# Minibinder designs against blasticidin-S deaminase

Target, blasticidin-S deaminase from Bacillota: MTFYEITNEDRELVLLALDKLSLTFDDGVYRHTVGAGLRCKNGRVYTGVNCDGIHGSCAEYIAIGLAVSSGEREFETIVAVHELAVNSVVPPCGNCRQMLFEYAPEIKVILNDDQGRLVKVGVKDLLPFAWRPVIVGQ

Starting minibinder, 78 residues: SREYVEEEMKKVLPEVKKNGGEPYEVLAETKKRLKLNNEQYQALSEVLRELIRSDIEDPEEIVKKLGKKLIKVIEEEQ

Structure prediction before any mutation:
Amino acid sequence: MTFYEITNEDRELVLLALDKLSLTFDDGVYRHTVGAGLRCKNGRVYTGVNCDGIHGSCAEYIAIGLAVSSGEREFETIVAVHELAVNSVVPPCGNCRQMLFEYAPEIKVILNDDQGRLVKVGVKDLLPFAWRPVIVGQ
Amino acid sequence: SREYVEEEMKKVLPEVKKNGGEPYEVLAETKKRLKLNNEQYQALSEVLRELIRSDIEDPEEIVKKLGKKLIKVIEEEQ
């Protein structure tokens, strides 16, 4: 497993994801417990919160969807944050790992290690022996 | 009050050090402990982003600067 250096831009991305999530803290209408921050290769950042529900979408899906809908195609780094976690940075679920692998196989993911420090890894290391369907653009 | 914020902020640093000492953890622990409203949270988040851009990553220095900002925000709300 390859560990990439955490940069100040990565630390800021965590804060931007938390800032987006904070918009729902007192909303009272929806339960939005996860935020995401996505940095594209051109440096643009997109943030989102999960859509709650039985068929809802993880925050990572929302951030990717917003970026794609805004014309972005090349992604650099993504992070997810949770409002109730002891360590706010949380790993992507298995569904999001597969989606990220298919959309952006070279994307980096910010995680916490077991000491609560930030680490950064490639999505491929989060999904060894990934099922490889026919992927457009690969 | 000023004294209340200063006393509570002293408790933030030990908790952050237990969790790895990342800058965002200072803000998260401060929000939880001092029950920041969204405006207070956003004001501190803005300061923290500026500190990160200035390569200030030391949790102790971050606690000090966020505590100062919070006191200013609270005094302006009066």

The target site comprised a helical stretch from Asn8 to Leu23 and neighbouring loops and strands around Glu83–Val89 and Asn112–Leu118. The binder met it mainly through helices 2 and 3 and their adjoining loops. All structures and binding effects here were computed, not measured.

Every mutation was made in the binder. Each design was compared with its parent sequence, the best one up to that point.

## 1. Ser45 to Asn and Ile52 to Trp

The binder was changed in helix 3 by Ser45 to Asn and Ile52 to Trp, and predicted binding was severely impaired. Ser45 had hydrogen-bonded to target Asp19, while Ile52 had nestled against target Asn8, Arg11 and Leu15. The variant could not be placed reliably on the target. A bulky indole may have crowded the helices apart, but this design could not separate the mutations. Neither was kept.

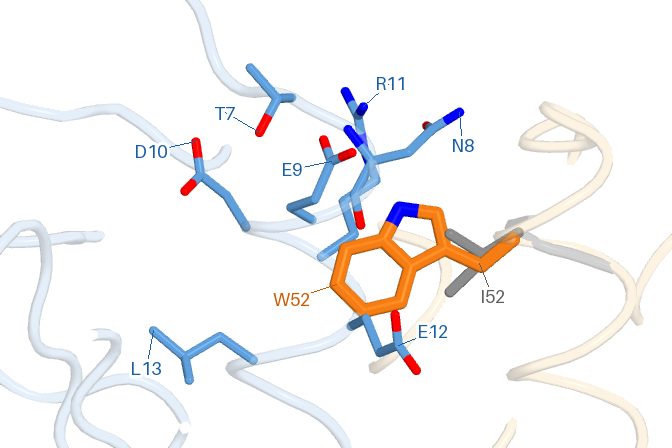
Ile52 to Trp, overlaid on the parent's pose near target Asn8, Arg11 and Glu12, with the old side chain gray, the new one orange and target residues blue. These views use one predicted model apiece and draw its polar contacts as dashes; the text counts only contacts that most of the models share.

## 2. Asn38 to Gln

For the Asn38 to Gln variant, the modelled interface bound better. This helix 3 residue traded a hydrogen bond with target Ser22 for packing against target Leu23. The extra methylene probably let it reach the leucine's nonpolar surface. This design became the parent sequence.

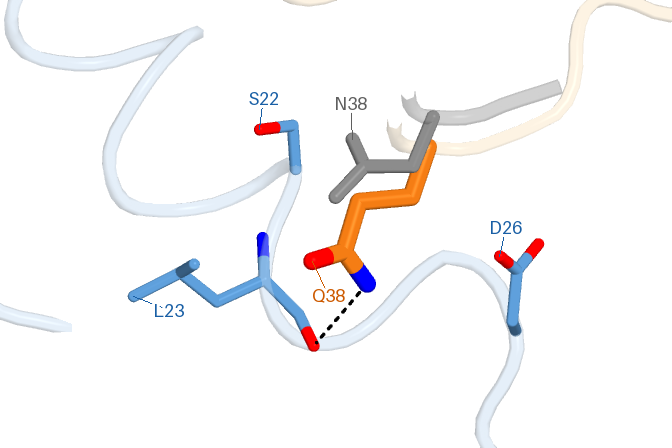
Asn38 to Gln beside target Ser22, Leu23 and Asp26.

## 3. Glu25 to Gln

With Glu25 to Gln in helix 2, predicted binding stayed about the same. Glu25 had only grazed the target, whereas glutamine hydrogen-bonded to the backbone of target Gln115 and lay against Gly116. Binder Gly20 lost its own bond to Gln115, so gains and losses may have cancelled. Glu25 was retained.

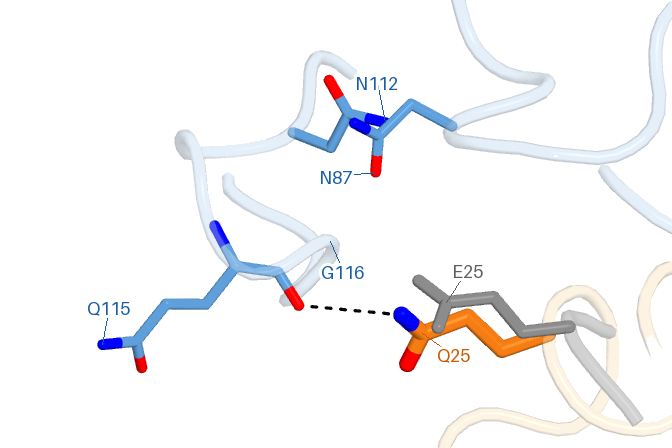
Glu25 to Gln near target Asn87, Gln115 and Gly116.

## 4. Glu57 to Leu

Mutating Glu57 to Leu, in the loop after helix 3, improved predicted binding. A salt bridge to target Arg11 gave way to packing against the same residue, and binder Glu22 also lost its salt bridge there. Arginine has a nonpolar stem, and covering it may have been worth more than charge pairing at the protein surface. Leu57 was carried forward.

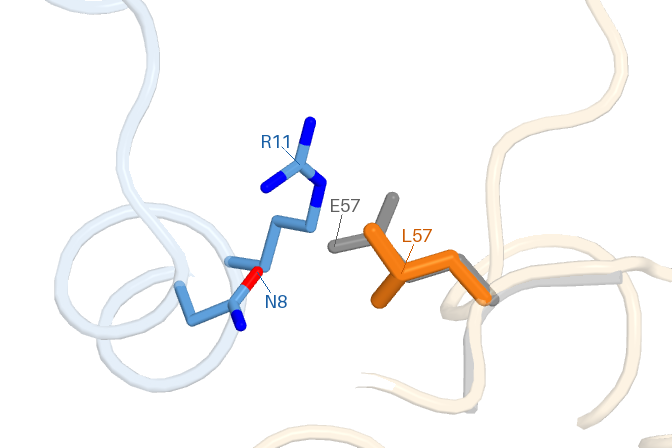
Glu57 to Leu beside target Asn8 and Arg11.

## 5. Asn19 to Gln and Glu29 to Asn

Built with Asn19 to Gln and Glu29 to Asn, this variant was predicted to be the stronger binder. In helix 1, Gln19 kept the backbone hydrogen bond to target Asn87 and added a bond to the backbone of Val86. Position 29, in helix 2, made no lasting target contact in either form.

Binder Glu25 gained hydrogen bonds to target Ser88, and Glu22 regained its Arg11 salt bridge, although some contacts with target Gln115–Leu118 were lost. A firmer hold on the Val86–Ser88 loop may explain the gain, but neither mutation was tested alone. Both entered the parent sequence.

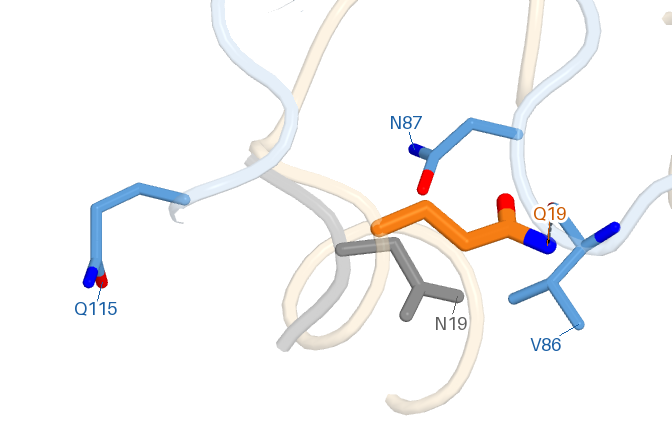
Asn19 to Gln near target Val86, Asn87 and Gln115.

## 6. Gln38 to Met

Changing Gln38 to Met had no net effect on predicted binding. Both side chains rested on target Leu23, suggesting that reach mattered more here than an amide tip. The parent sequence kept Gln38.

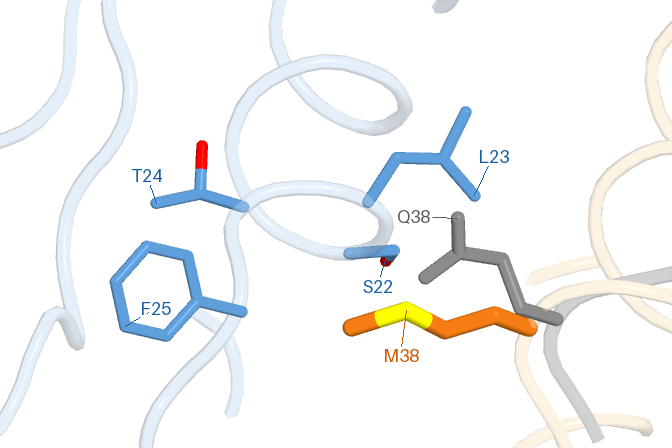
Gln38 to Met beside target Ser22, Leu23 and Phe25.

## 7. Gly20 to Gln and Asp55 to Asn

For the variant with two loop mutations, Gly20 to Gln and Asp55 to Asn, the modelled interface bound no differently. Where glycine had made little contact, Gln20 bonded to the backbone of target Gln115 and packed against Gly116 and Arg117. Asn55 preserved the hydrogen bond to target Asn8. Binder Gln19 and Tyr24 lost contacts around target Asn87–Val89, perhaps offsetting the additions. Neither mutation was adopted.

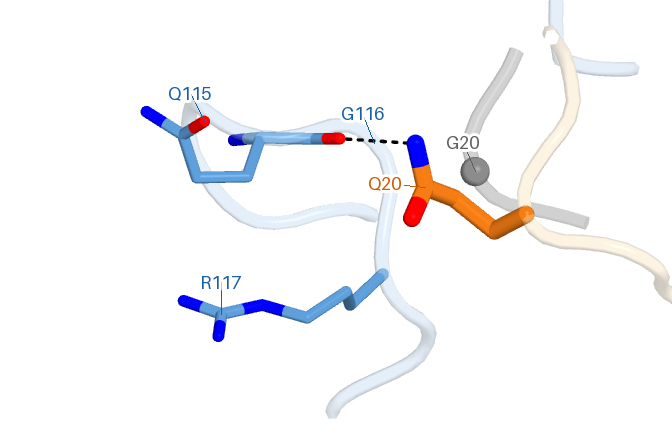
Gly20 to Gln beside target Gln115, Gly116 and Arg117.

## 8. Leu57 to Tyr

With Leu57 to Tyr, predicted binding deteriorated. Tyrosine still packed against target Asn8 and Arg11 and even added a hydrogen bond to Asn8, so the contacts did not explain the decline. The rigid ring may have fitted less comfortably than leucine, which stayed.

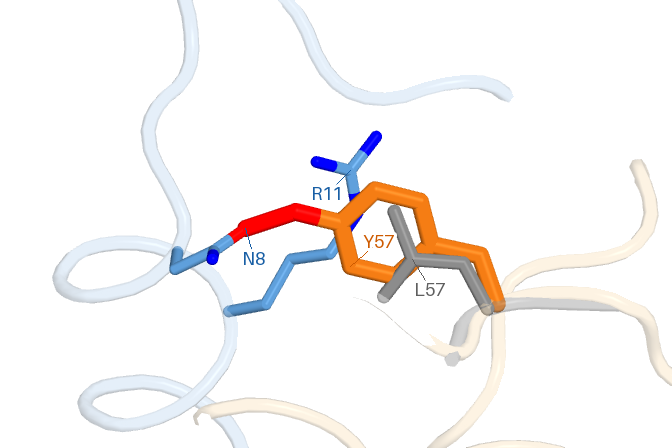
Leu57 to Tyr beside target Asn8 and Arg11.

## 9. Ser45 to Asn

Ser45 to Asn, this time alone, left predicted binding essentially unchanged. The hydrogen bond to target Asp19 was replaced by one to the backbone of Leu15, with packing against both residues. Binder Gln19 lost its bonds to the target loop. This tolerance pointed to Trp52 as the likelier problem in design 1, although the parent sequence had since changed. Ser45 was retained.

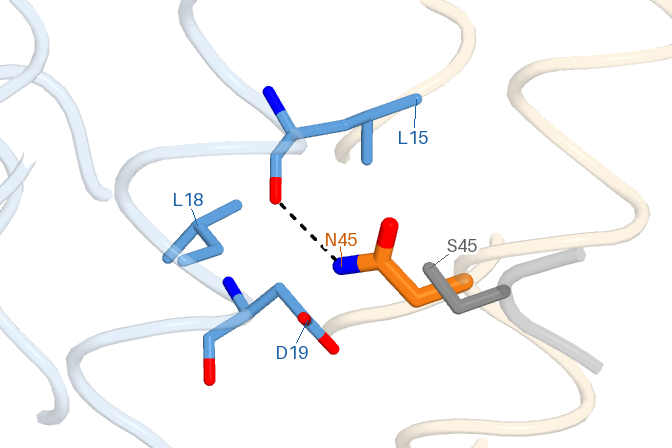
Ser45 to Asn near target Leu15, Leu18 and Asp19.

## 10. Leu57 to Gln

The Leu57 to Gln variant was predicted to be a far weaker binder than the parent sequence. Glutamine did not maintain the packing on target Asn8 and Arg11. Farther away, binder Gln19 lost its loop bonds and Tyr24 left target Leu18. Removing a nonpolar anchor apparently let the whole binder shift. Leu57 stayed.

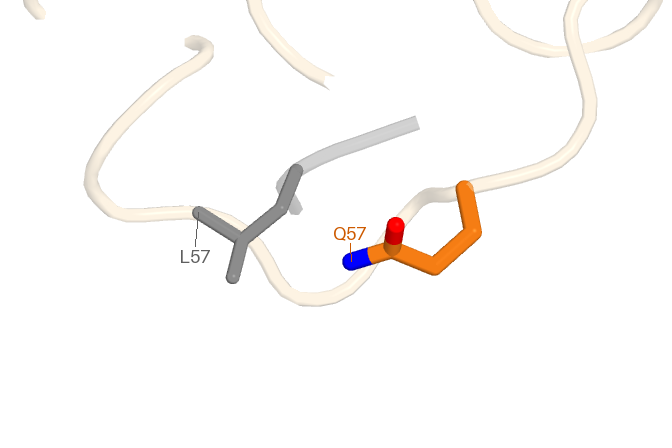
Leu57 to Gln, with the old binder overlaid on the new pose and no target residue close enough to draw.

## 11. Glu22 to Gly

The binder was changed by Glu22 to Gly, in the loop before helix 2, and a large loss of binding was predicted. Glu22 had paired with target Arg11 and leaned on Leu118, and glycine did neither. Binder Pro23 also lost contact with Arg11, and Gln19 lost its loop bonds. Removing the side chain probably both cost contacts and loosened the loop. The mutation was discarded.

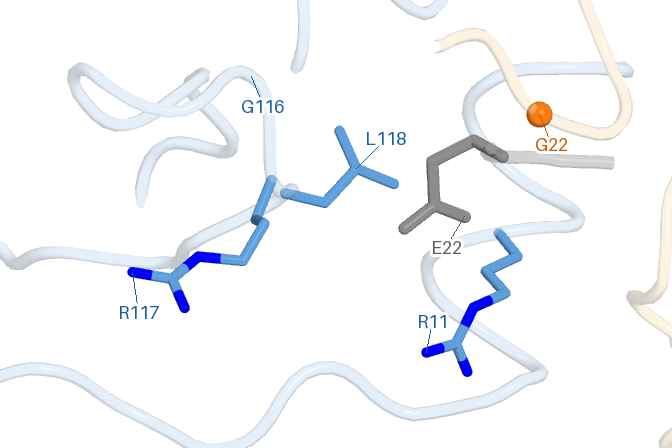
Glu22 to Gly near target Arg11, Arg117 and Leu118.

## 12. Lys32 to Tyr

For the Lys32 to Tyr variant, the modelled interface bound worse. From helix 2, lysine had hydrogen-bonded to the backbone of target Glu83, while tyrosine found no stable partner. A flexible, amine-tipped chain seemed better suited to reaching that loop, and polar contacts gained elsewhere did not compensate. Lys32 was kept.

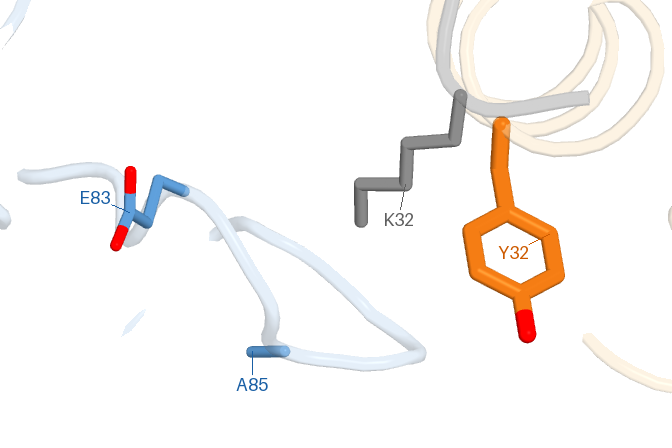
Lys32 to Tyr near target Glu83 and Ala85.

## 13. Leu48 to Arg

With Leu48 to Arg in helix 3, predicted binding fell sharply. Leu48 had packed against target Leu15, and the variant gave no reliable bound structure. Forcing a long, charged side chain into this hydrophobic contact was the likely cause. The parent sequence stood.

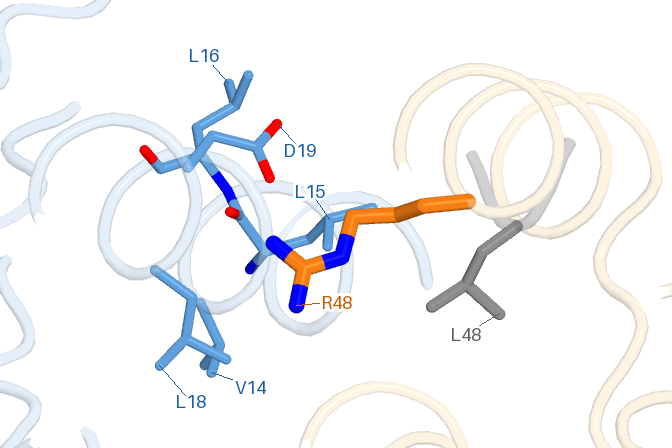
Leu48 to Arg, overlaid on the parent's pose near target Val14, Leu15 and Leu18.

## 14. Leu57 to Glu

Reverting Leu57 to Glu greatly weakened predicted binding. The starting design's salt bridge from this position to target Arg11 did not return, and the glutamate had no persistent target contact. Binder Gln19 and Tyr24 lost contacts as they had with Gln57, again suggesting that leucine's nonpolar packing steadied the pose. The reversion was dropped.

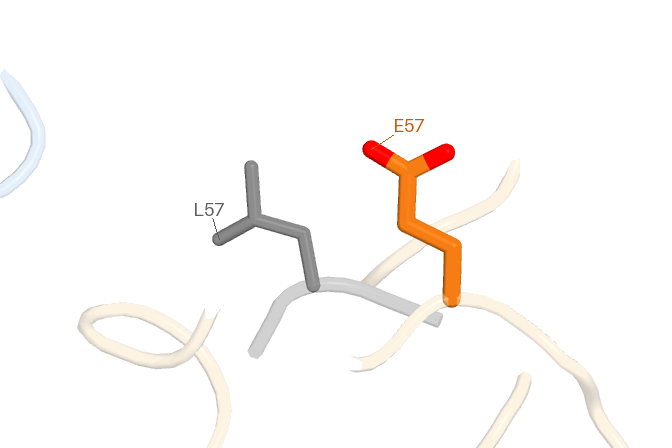
Leu57 to Glu, with the old binder overlaid on the new pose and no target residue near enough to show.

## 15. Glu22 to Met and Glu25 to Asp

The variant combining Glu22 to Met and Glu25 to Asp was predicted to be the weaker binder. Met22 still touched target Leu118 but could not form the Arg11 salt bridge. The shorter Asp25 kept a hydrogen bond to target Ser88 but lost the one to its backbone. Either loss could have contributed, and neither mutation was kept.

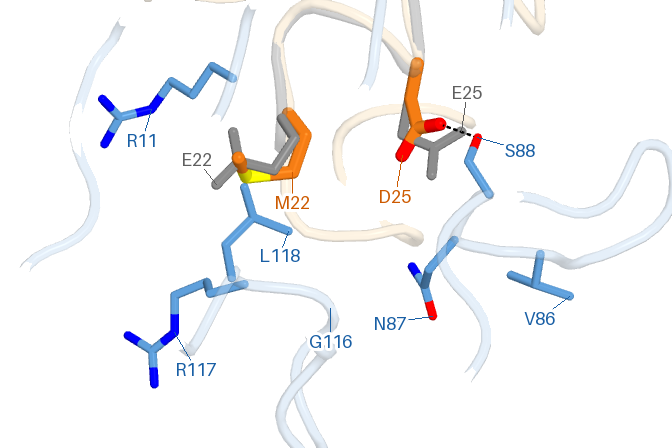
Glu22 to Met and Glu25 to Asp near target Arg11, Ser88 and Leu118.

## 16. Gln42 to His

Changing Gln42 to His in helix 3 made no appreciable difference to predicted binding. Glutamine had only brushed target Leu23, and histidine made no consistent contact, so the position appeared peripheral. Gln42 was retained.

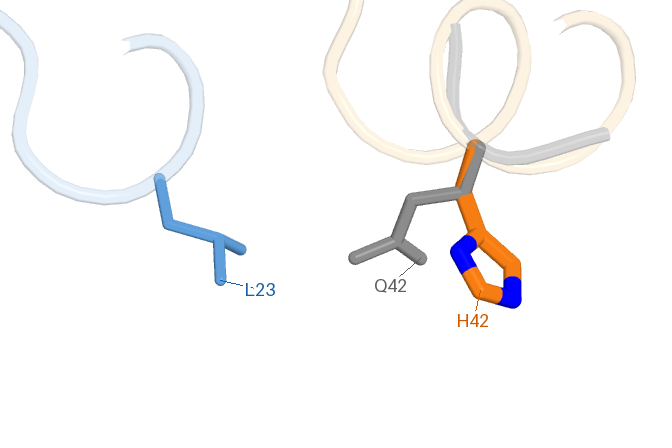
Gln42 to His near target Leu23.

## What the predictions favored

Design 5 was the best overall, with a confidently modelled interface and far better predicted binding than the start. It carried Asn19 to Gln, Glu29 to Asn, Asn38 to Gln and Glu57 to Leu.

Final sequence: SREYVEEEMKKVLPEVKKQGGEPYEVLANTKKRLKLNQEQYQALSEVLRELIRSDILDPEEIVKKLGKKLIKVIEEEQ

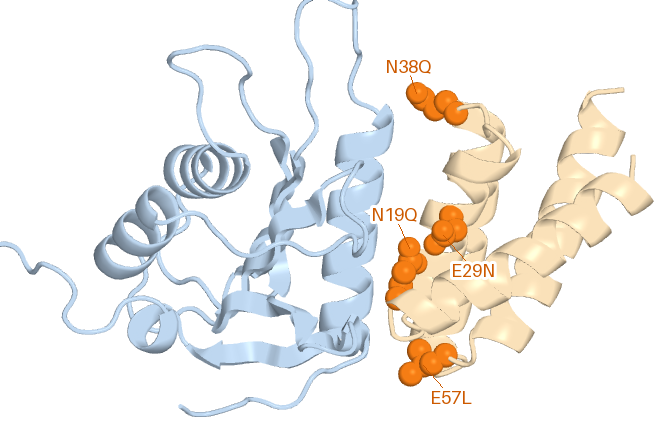
The final complex, with the target pale blue, the binder pale orange and side chains differing from the start as orange spheres.

Along the target helix, the predictions favored aliphatic binder residues: Leu48 against Leu15, and Ile52 and Leu57 against Asn8 and Arg11. Binder position 38 did best with enough length to reach target Leu23, from either Gln or Met. Binder Tyr24, never mutated, covered a largely hydrophobic patch including target Val14, Leu18, Val89 and Leu118.

Around this core, the favored design used long polar side chains: Glu22 paired with target Arg11, while Gln19, Glu25 and Lys32 hydrogen-bonded to the target's Glu83–Ser88 loop. Binder Arg49 and Arg53, also untested, paired with target Glu12.

The predictions argued against Arg at binder position 48, Gln, Glu or Tyr at 57, Gly at 22, Tyr at 32 and probably Trp at 52. Added contacts near target Gln115–Arg117 brought no predicted gain when existing ones were lost in exchange.